# Sequence variants of a minibinder against SixA

The target is the phosphohistidine phosphatase SixA from Hydrogenophilaceae.

Target sequence: MTTVIDLLLWRHAEAEAGFDDDLARPLTPEGHTQAKRVAHWLQRHAPKNLALLASPARRAQETLQHFAAHFTTEPAIAPGSPVSRVLDVLGWPAPQRSLLLVGHQPGIGQTAAYLLTESPLPWAFPRASLWWFRVRPFHPRPVQLRAVIHPDLAE

Starting binder sequence: MSEDEETKILFYDSESPEDVAAAHAMIKAGIDFVAAKGVKWEMDVSREPDKENPDRVRLEVTLSKAKQ

The predicted pose of the binder on its target:
Amino acid sequence: MTTVIDLLLWRHAEAEAGFDDDLARPLTPEGHTQAKRVAHWLQRHAPKNLALLASPARRAQETLQHFAAHFTTEPAIAPGSPVSRVLDVLGWPAPQRSLLLVGHQPGIGQTAAYLLTESPLPWAFPRASLWWFRVRPFHPRPVQLRAVIHPDLAE
Amino acid sequence: MSEDEETKILFYDSESPEDVAAAHAMIKAGIDFVAAKGVKWEMDVSREPDKENPDRVRLEVTLSKAKQ
């Protein structure tokens, strides 16, 4: 039996501007609120056994820190990484493990599009939003979009 | 629309830019629906060669209520 693989794509939350070193930009106070809201949802609903990866950028590290104390820093999903590197991290098209990654636009939106259309379309992917894919190899409907979570959740 | 599941099917020519755009738009509409419903709905996507006309692709998008 082929195991269901969960792939969770999470864009870092709102980050401060005005830093000379882009990788050093921290989350804003609102960014922390956004990340906390999505992390709270993840604590209640996320699948078990996720490998947790964050871009080396501080804003991504701080986003994932709201969900977990321990995770891997993954340079391949740093800001500016091409969609092909993000897909390689996922193991696409044949992922072997469930994982959550915190990454950046435009690559994260292009990645989400690629999983559903096989084209890296420049889809919008708002800050702090999380898209949950389930992959079921050999299933008649092998790719499922299980959820899209927005941090403001006011709607 | 208030049912627990809805499936839409589109047959398209993968070499036609207009047809491909329509297929992508149908998938995007399903994404927008799932996003608007929060965690209550999910979307399944299937693309296979059309059995009756192999030169076309059969796109199937199913929207269904997620189980808690």

All structures and binding effects here are computed rather than measured, and may be mistaken.

## Isoleucine 27 to arginine

Binder Ile27, in the first helix, rests against target Leu116. With arginine in its place, predicted binding is reduced, and the starting sequence remains the working design. The candidate cannot be placed reliably on the target; a charge may be poorly tolerated beside the nonpolar leucine.

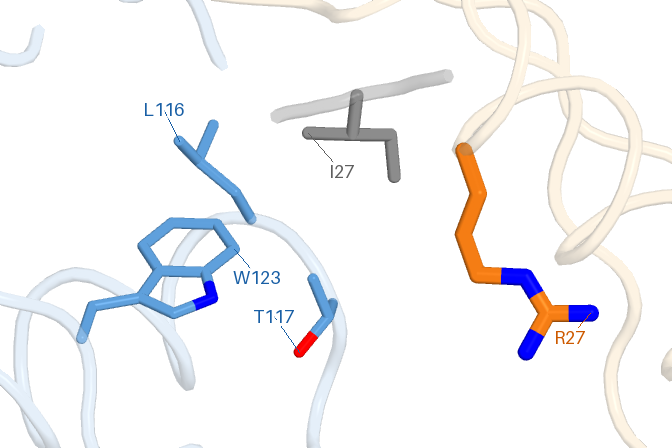
Isoleucine 27 (gray) to arginine (orange), overlaid on the earlier pose, with target Leu116, Thr117 and Trp123 (blue). Dashes in these pictures mark polar contacts in a single prediction; the text counts only contacts that most of the models share.

## Glutamate 42 to serine and threonine 62 to valine

Glu42, in the binder's second strand, hydrogen-bonds to target Gln144 and forms a salt bridge with Arg146. Thr62, in its third strand, hydrogen-bonds to target Arg141. Swapping both improves predicted binding, and both are kept. Ser42 retains the Gln144 bond, Val62 lies against Arg141, and binder Asp44 gains a salt bridge to Arg141. That bridge may help, but neither swap can be credited alone.

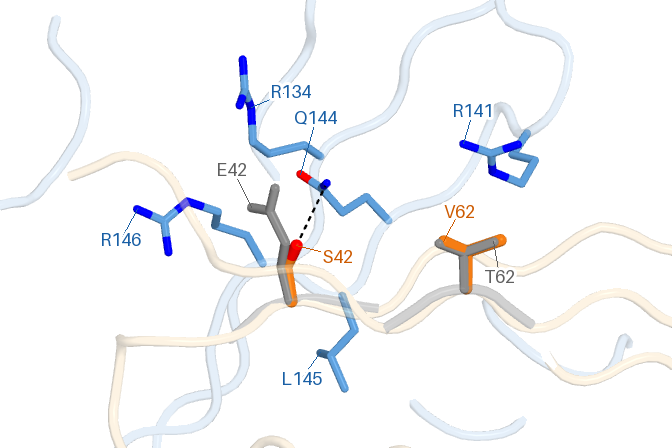
Glutamate 42 to serine and threonine 62 to valine, with target Arg141, Gln144 and Arg146.

## Histidine 24 to leucine

His24, on the binder helix, contacts target Thr117 and Leu121. Leucine brings a predicted loss and is dropped. The modelled pose is too uncertain to show why.

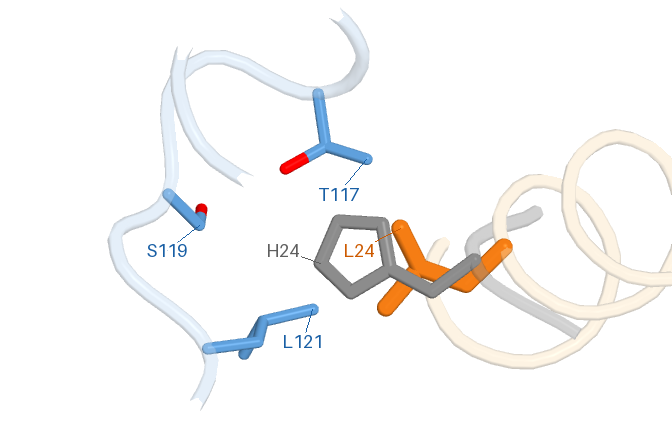
Histidine 24 to leucine, near target Thr117 and Leu121.

## Valine 39 to glycine

Val39, in the loop after the binder helix, leans on target Trp41. Removing its side chain gives a large predicted gain, and glycine joins the working design. The Gly39 backbone hydrogen-bonds to target Arg146, possibly because glycine allows a loop shape that branched valine resists.

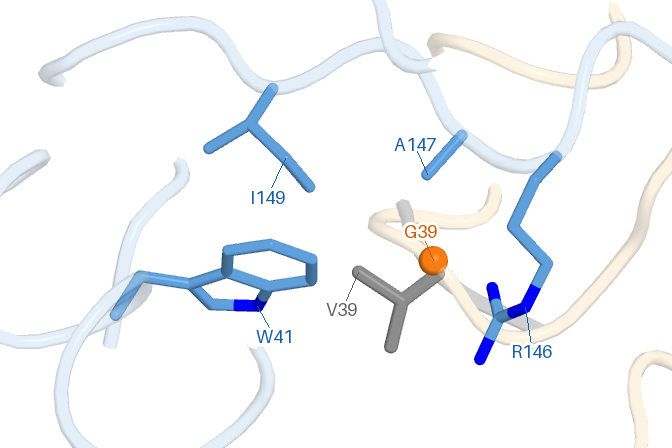
Valine 39 to glycine, with target Trp41 and Arg146.

## Serine 42 to valine

Binder Ser42 touches target Gln144 and Arg146, hydrogen-bonding to the former. Predicted binding is essentially unchanged with valine, so serine stays. Val42 touches both residues without the hydrogen bond, suggesting that this bond is dispensable.

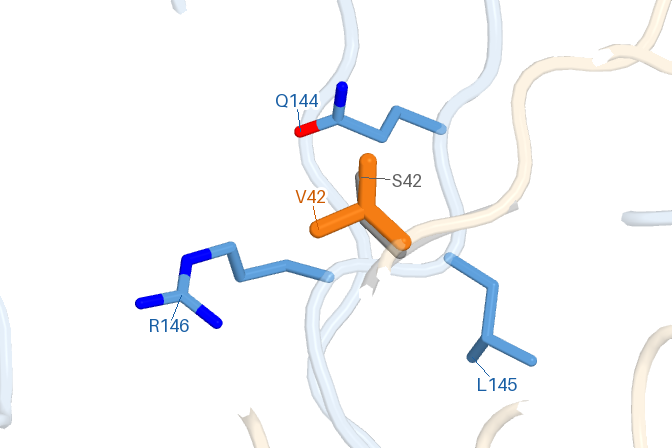
Serine 42 to valine, beside target Gln144 and Arg146.

## Arginine 47 to serine and alanine 66 to glutamate

Arg47, in the binder's second strand, hydrogen-bonds to the target backbone at Leu116 and Thr117 and pairs with Glu118. Binder loop residue Ala66 touches target Arg146. The two swaps leave predicted binding about the same and are not kept. Ser47 makes no lasting contact, while Glu66 forms salt bridges with target Arg134 and Arg146. The effects may cancel, or both may be small.

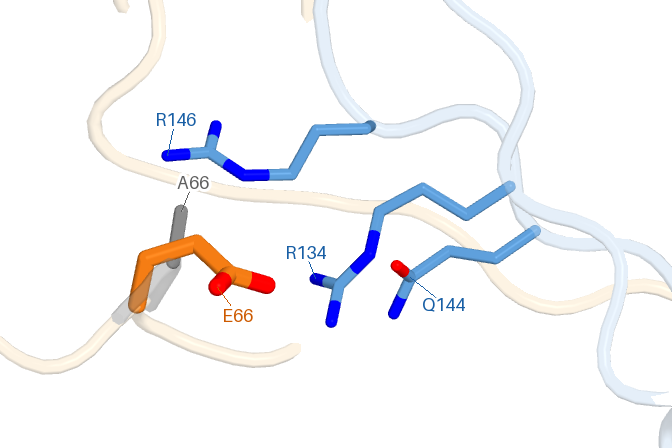
Alanine 66 to glutamate, with target Arg134 and Arg146.

## Serine 42 to isoleucine and arginine 47 to phenylalanine

This candidate puts nonpolar side chains in place of binder Ser42, which bonds to target Gln144, and binder Arg47, which engages target Leu116 through Glu118. Predicted binding is reduced, and the working design stands. Ile42 still touches target Gln144 and Arg146, but Phe47 only grazes Leu116 and Thr117. Lost polar contacts may be responsible.

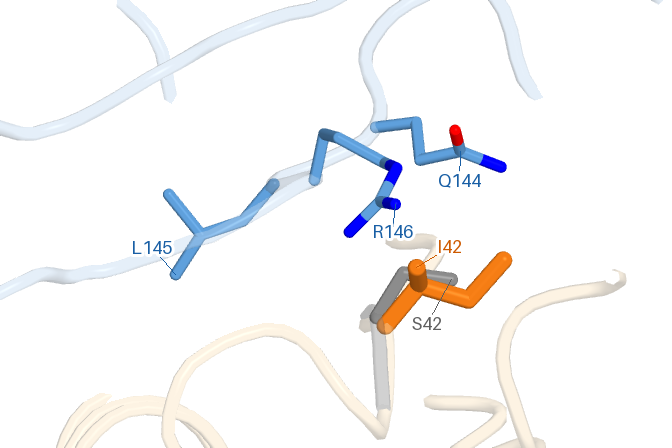
Serine 42 to isoleucine, beside target Gln144 and Arg146.

## Isoleucine 27 to valine and lysine 67 to arginine

In the working design, Ile27 only brushes target Leu116, Thr117 and Trp123, and loop residue Lys67 skims target Arg146. These conservative swaps make little difference to predicted binding, and neither is retained. Val27 settles against Thr117, while Arg67 remains peripheral.

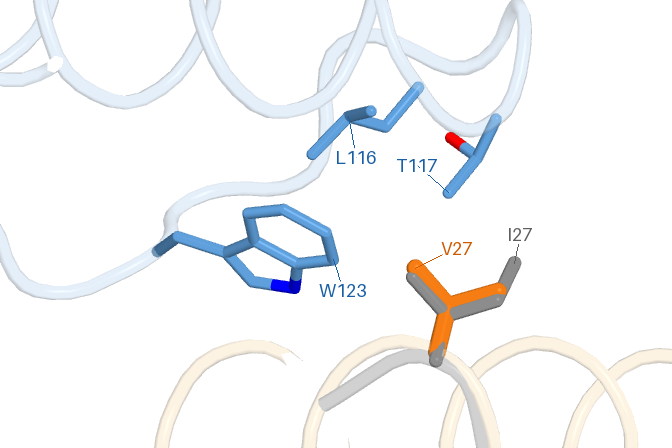
Isoleucine 27 to valine, with target Leu116, Thr117 and Trp123.

## Glycine 38 to alanine and arginine 47 to glutamine

Binder loop residue Gly38 lightly touches target Trp41, Val148 and Ile149, while binder Arg47 bonds to the target backbone and Glu118. With both swapped, predicted binding is roughly unchanged, and the candidate is set aside. Ala38 adds a faint contact with target Leu153, and Gln47 loses the arginine's bonds, which therefore appear nonessential.

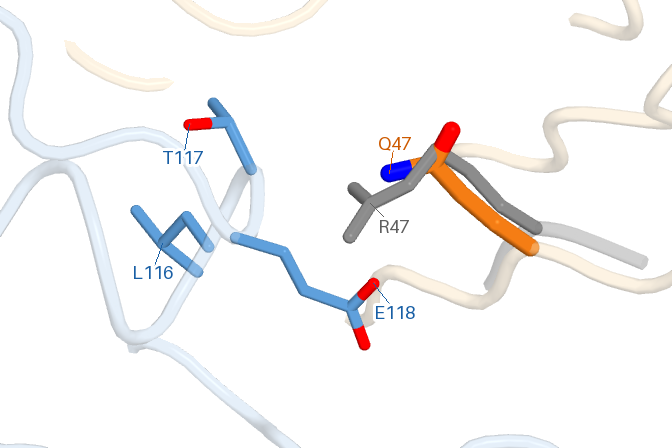
Arginine 47 to glutamine, near target Leu116, Thr117 and Glu118.

## Histidine 24 to phenylalanine and arginine 47 to leucine

Binder His24 and Arg47 both contact target Thr117, and reach Leu121 and Glu118 respectively. A predicted loss follows their replacement, so both stay. Phe24 keeps the histidine's neighbors, whereas Leu47 touches Thr117 without polar bonds, and binder Ile31 leaves target Leu116. Disturbed helix packing may contribute, through either swap.

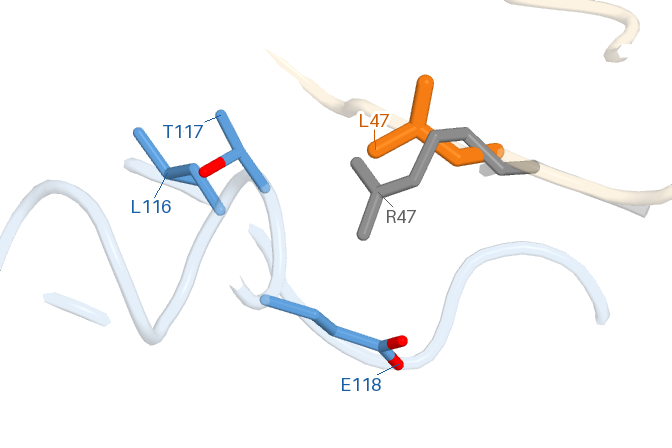
Arginine 47 to leucine, near target Leu116, Thr117 and Glu118.

## Serine 46 to phenylalanine

Ser46, in the binder's second strand, sits against target Arg141. Phenylalanine improves predicted binding and is carried forward. It contacts target Pro140 as well as Arg141, and the binder helix gains contacts with target Val148 and His150. The ring probably helps by covering more of the target loop.

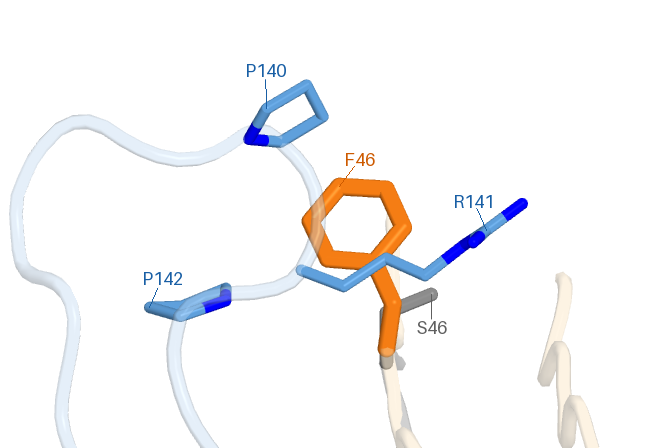
Serine 46 to phenylalanine, with target Pro140 and Arg141.

## Aspartate 44 to serine

On the same binder strand, Asp44 forms a salt bridge with target Arg136, hydrogen-bonds to Gln144 and touches Arg141. Predicted binding is reduced with serine, which is discarded. Ser44 keeps only the Arg141 contact, suggesting that this arginine-rich patch prefers a carboxylate.

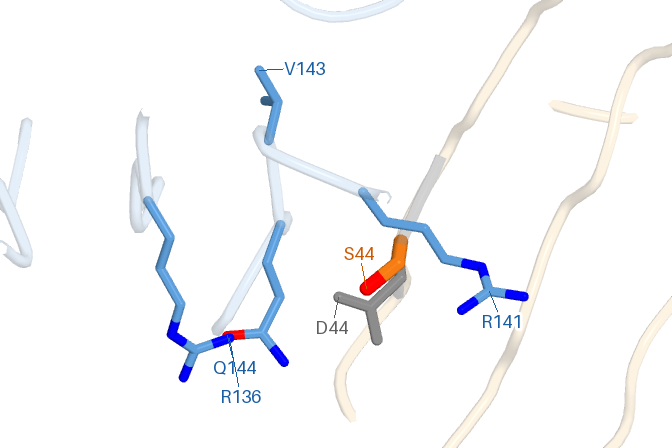
Aspartate 44 to serine, with target Arg136, Arg141 and Gln144.

## Glycine 38 to alanine

Binder Gly38, at the fringe of target Trp41, Val148 and Ile149, now becomes alanine on its own. There is no clear predicted gain or loss, and glycine remains. Ala38 also reaches target Leu153, but its contacts seem too light to matter.

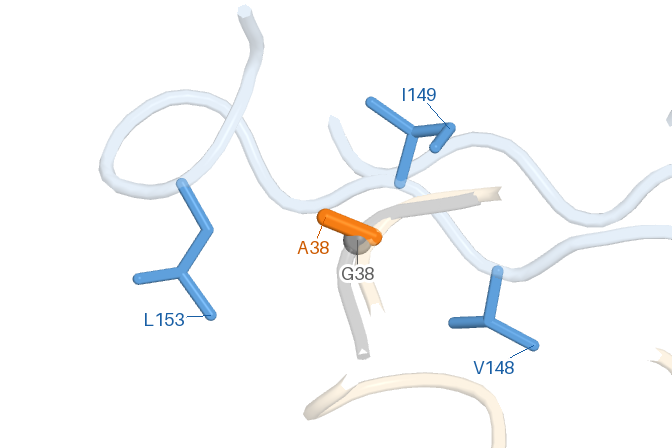
Glycine 38 to alanine, near target Val148, Ile149 and Leu153.

## Phenylalanine 46 to leucine and alanine 66 to valine

Binder Phe46 covers target Pro140 and Arg141, while binder Ala66 now scarcely reaches target Arg146. Together the swaps yield a predicted gain and enter the working design. Leu46 keeps only Arg141, Val66 rests against Arg146, and binder Asp44 regains its Arg141 salt bridge. A closer fit around these arginines is plausible, though each swap's share is unknown.

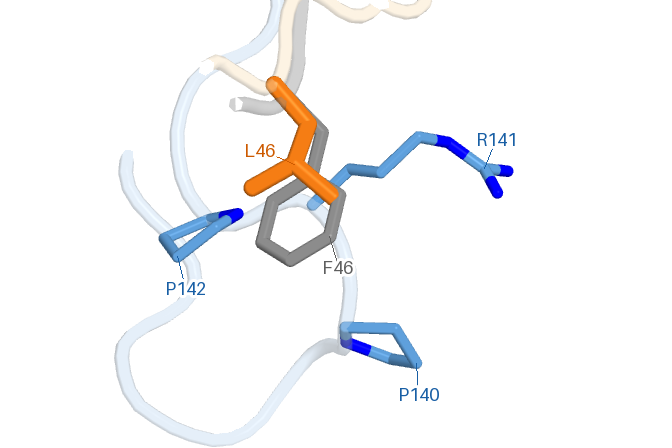
Phenylalanine 46 to leucine, with target Pro140 and Arg141.

## Alanine 35 to lysine and arginine 47 to glutamate

Ala35, on the binder helix, touches target Val148; binder Arg47 bonds to the target's Thr117 backbone and Glu118. Swapping both sharply reduces predicted binding, and the candidate is dropped. Lys35 reaches target Val148 and His150, while Glu47 has no stable partner. Repulsion from Glu118 is a likely factor, although the lysine may also cost.

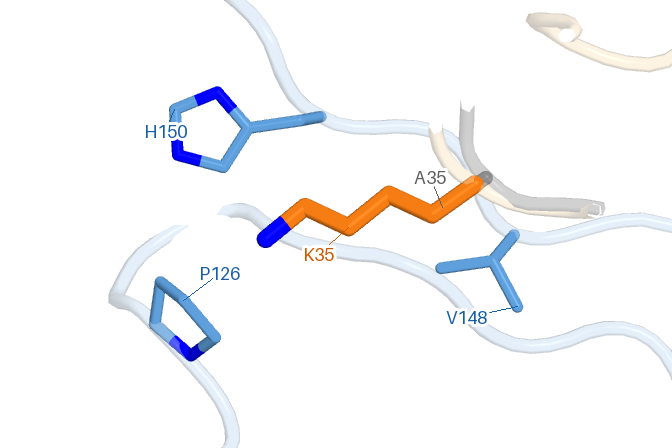
Alanine 35 to lysine, beside target Val148 and His150.

## Histidine 24 to lysine and arginine 47 to tyrosine

Binder His24 lies against target Thr117 and Leu121, and binder Arg47 pairs with target Glu118. Their replacement causes a large predicted loss and is not adopted. Lys24 trades Thr117 for a hydrogen bond to target Ser119, and Tyr47 bonds to the target's Leu116 backbone without a salt bridge. The new bonds apparently fail to compensate.

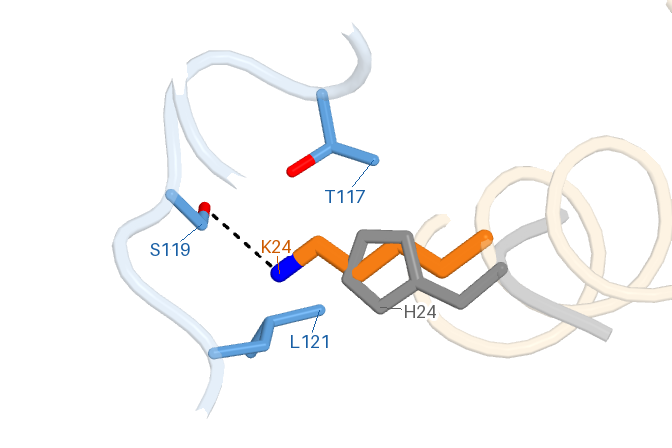
Histidine 24 to lysine, with target Thr117, Ser119 and Leu121.

## Isoleucine 31 to valine and alanine 35 to serine

On the binder helix, Ile31 nestles among target Leu116, Trp123, Trp131 and Leu145, and Ala35 meets target Val148. Predicted binding is practically unchanged by the swaps, and neither is kept. Val31 loses only Leu116 and Ser35 retains Val148, so enough packing presumably survives.

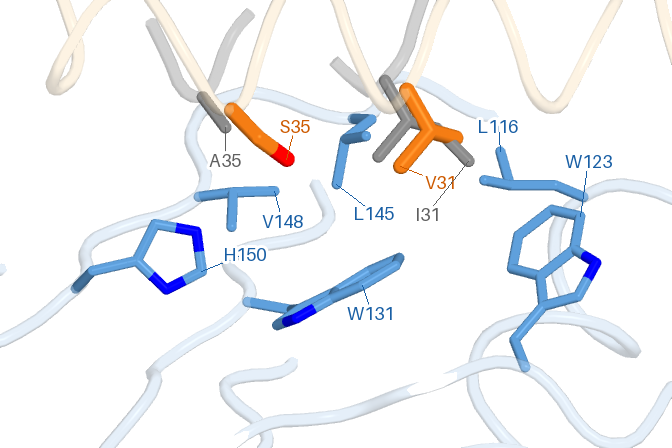
Isoleucine 31 to valine and alanine 35 to serine, with target Leu116, Trp123, Trp131, Leu145 and Val148.

## The resulting design

The best design carries Gly39, Ser42, Leu46, Val62 and Val66. Its predicted binding is greatly improved over the start, and its interface is modelled with confidence.

Final binder sequence: MSEDEETKILFYDSESPEDVAAAHAMIKAGIDFVAAKGGKWSMDVLREPDKENPDRVRLEVVLSKVKQ

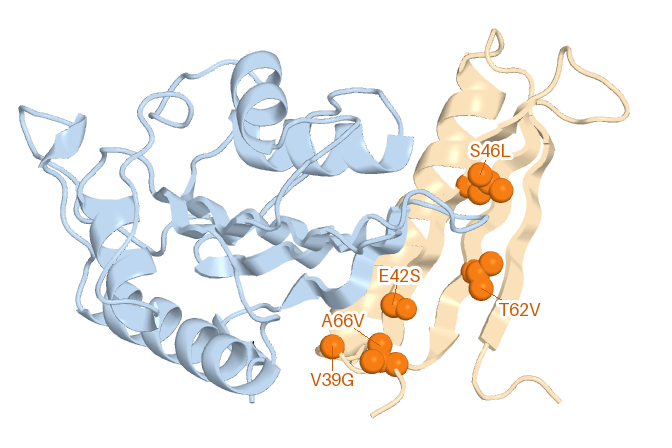
The final complex, with the target pale blue, the binder pale orange and side chains that differ from the start as orange spheres.

## What the predictions favor

The predictions favor a binder that joins a nonpolar helix face to a pairing strand. Binder Ile27, Ile31, Val34 and Ala35 cover the target patch around Leu116, Trp123, Trp131, Leu145 and Val148, while binder Met43 and Val45 make backbone hydrogen bonds to target Leu145 and Val143.

Around this core, single swaps favor glycine at binder position 39, aspartate at 44 facing the target's arginines, and a large nonpolar side chain at 46. Ser42 with Val62, and Leu46 with Val66, are supported only as pairs.

Arginine at binder position 27 and serine at 44 are best avoided. Every candidate replacing His24 shows a predicted loss, though only leucine is tested alone. Arg47 is the safest choice facing target Glu118: candidates with serine or glutamine there hold level, whereas those with leucine, an aromatic ring or glutamate lose predicted binding, always alongside a second swap.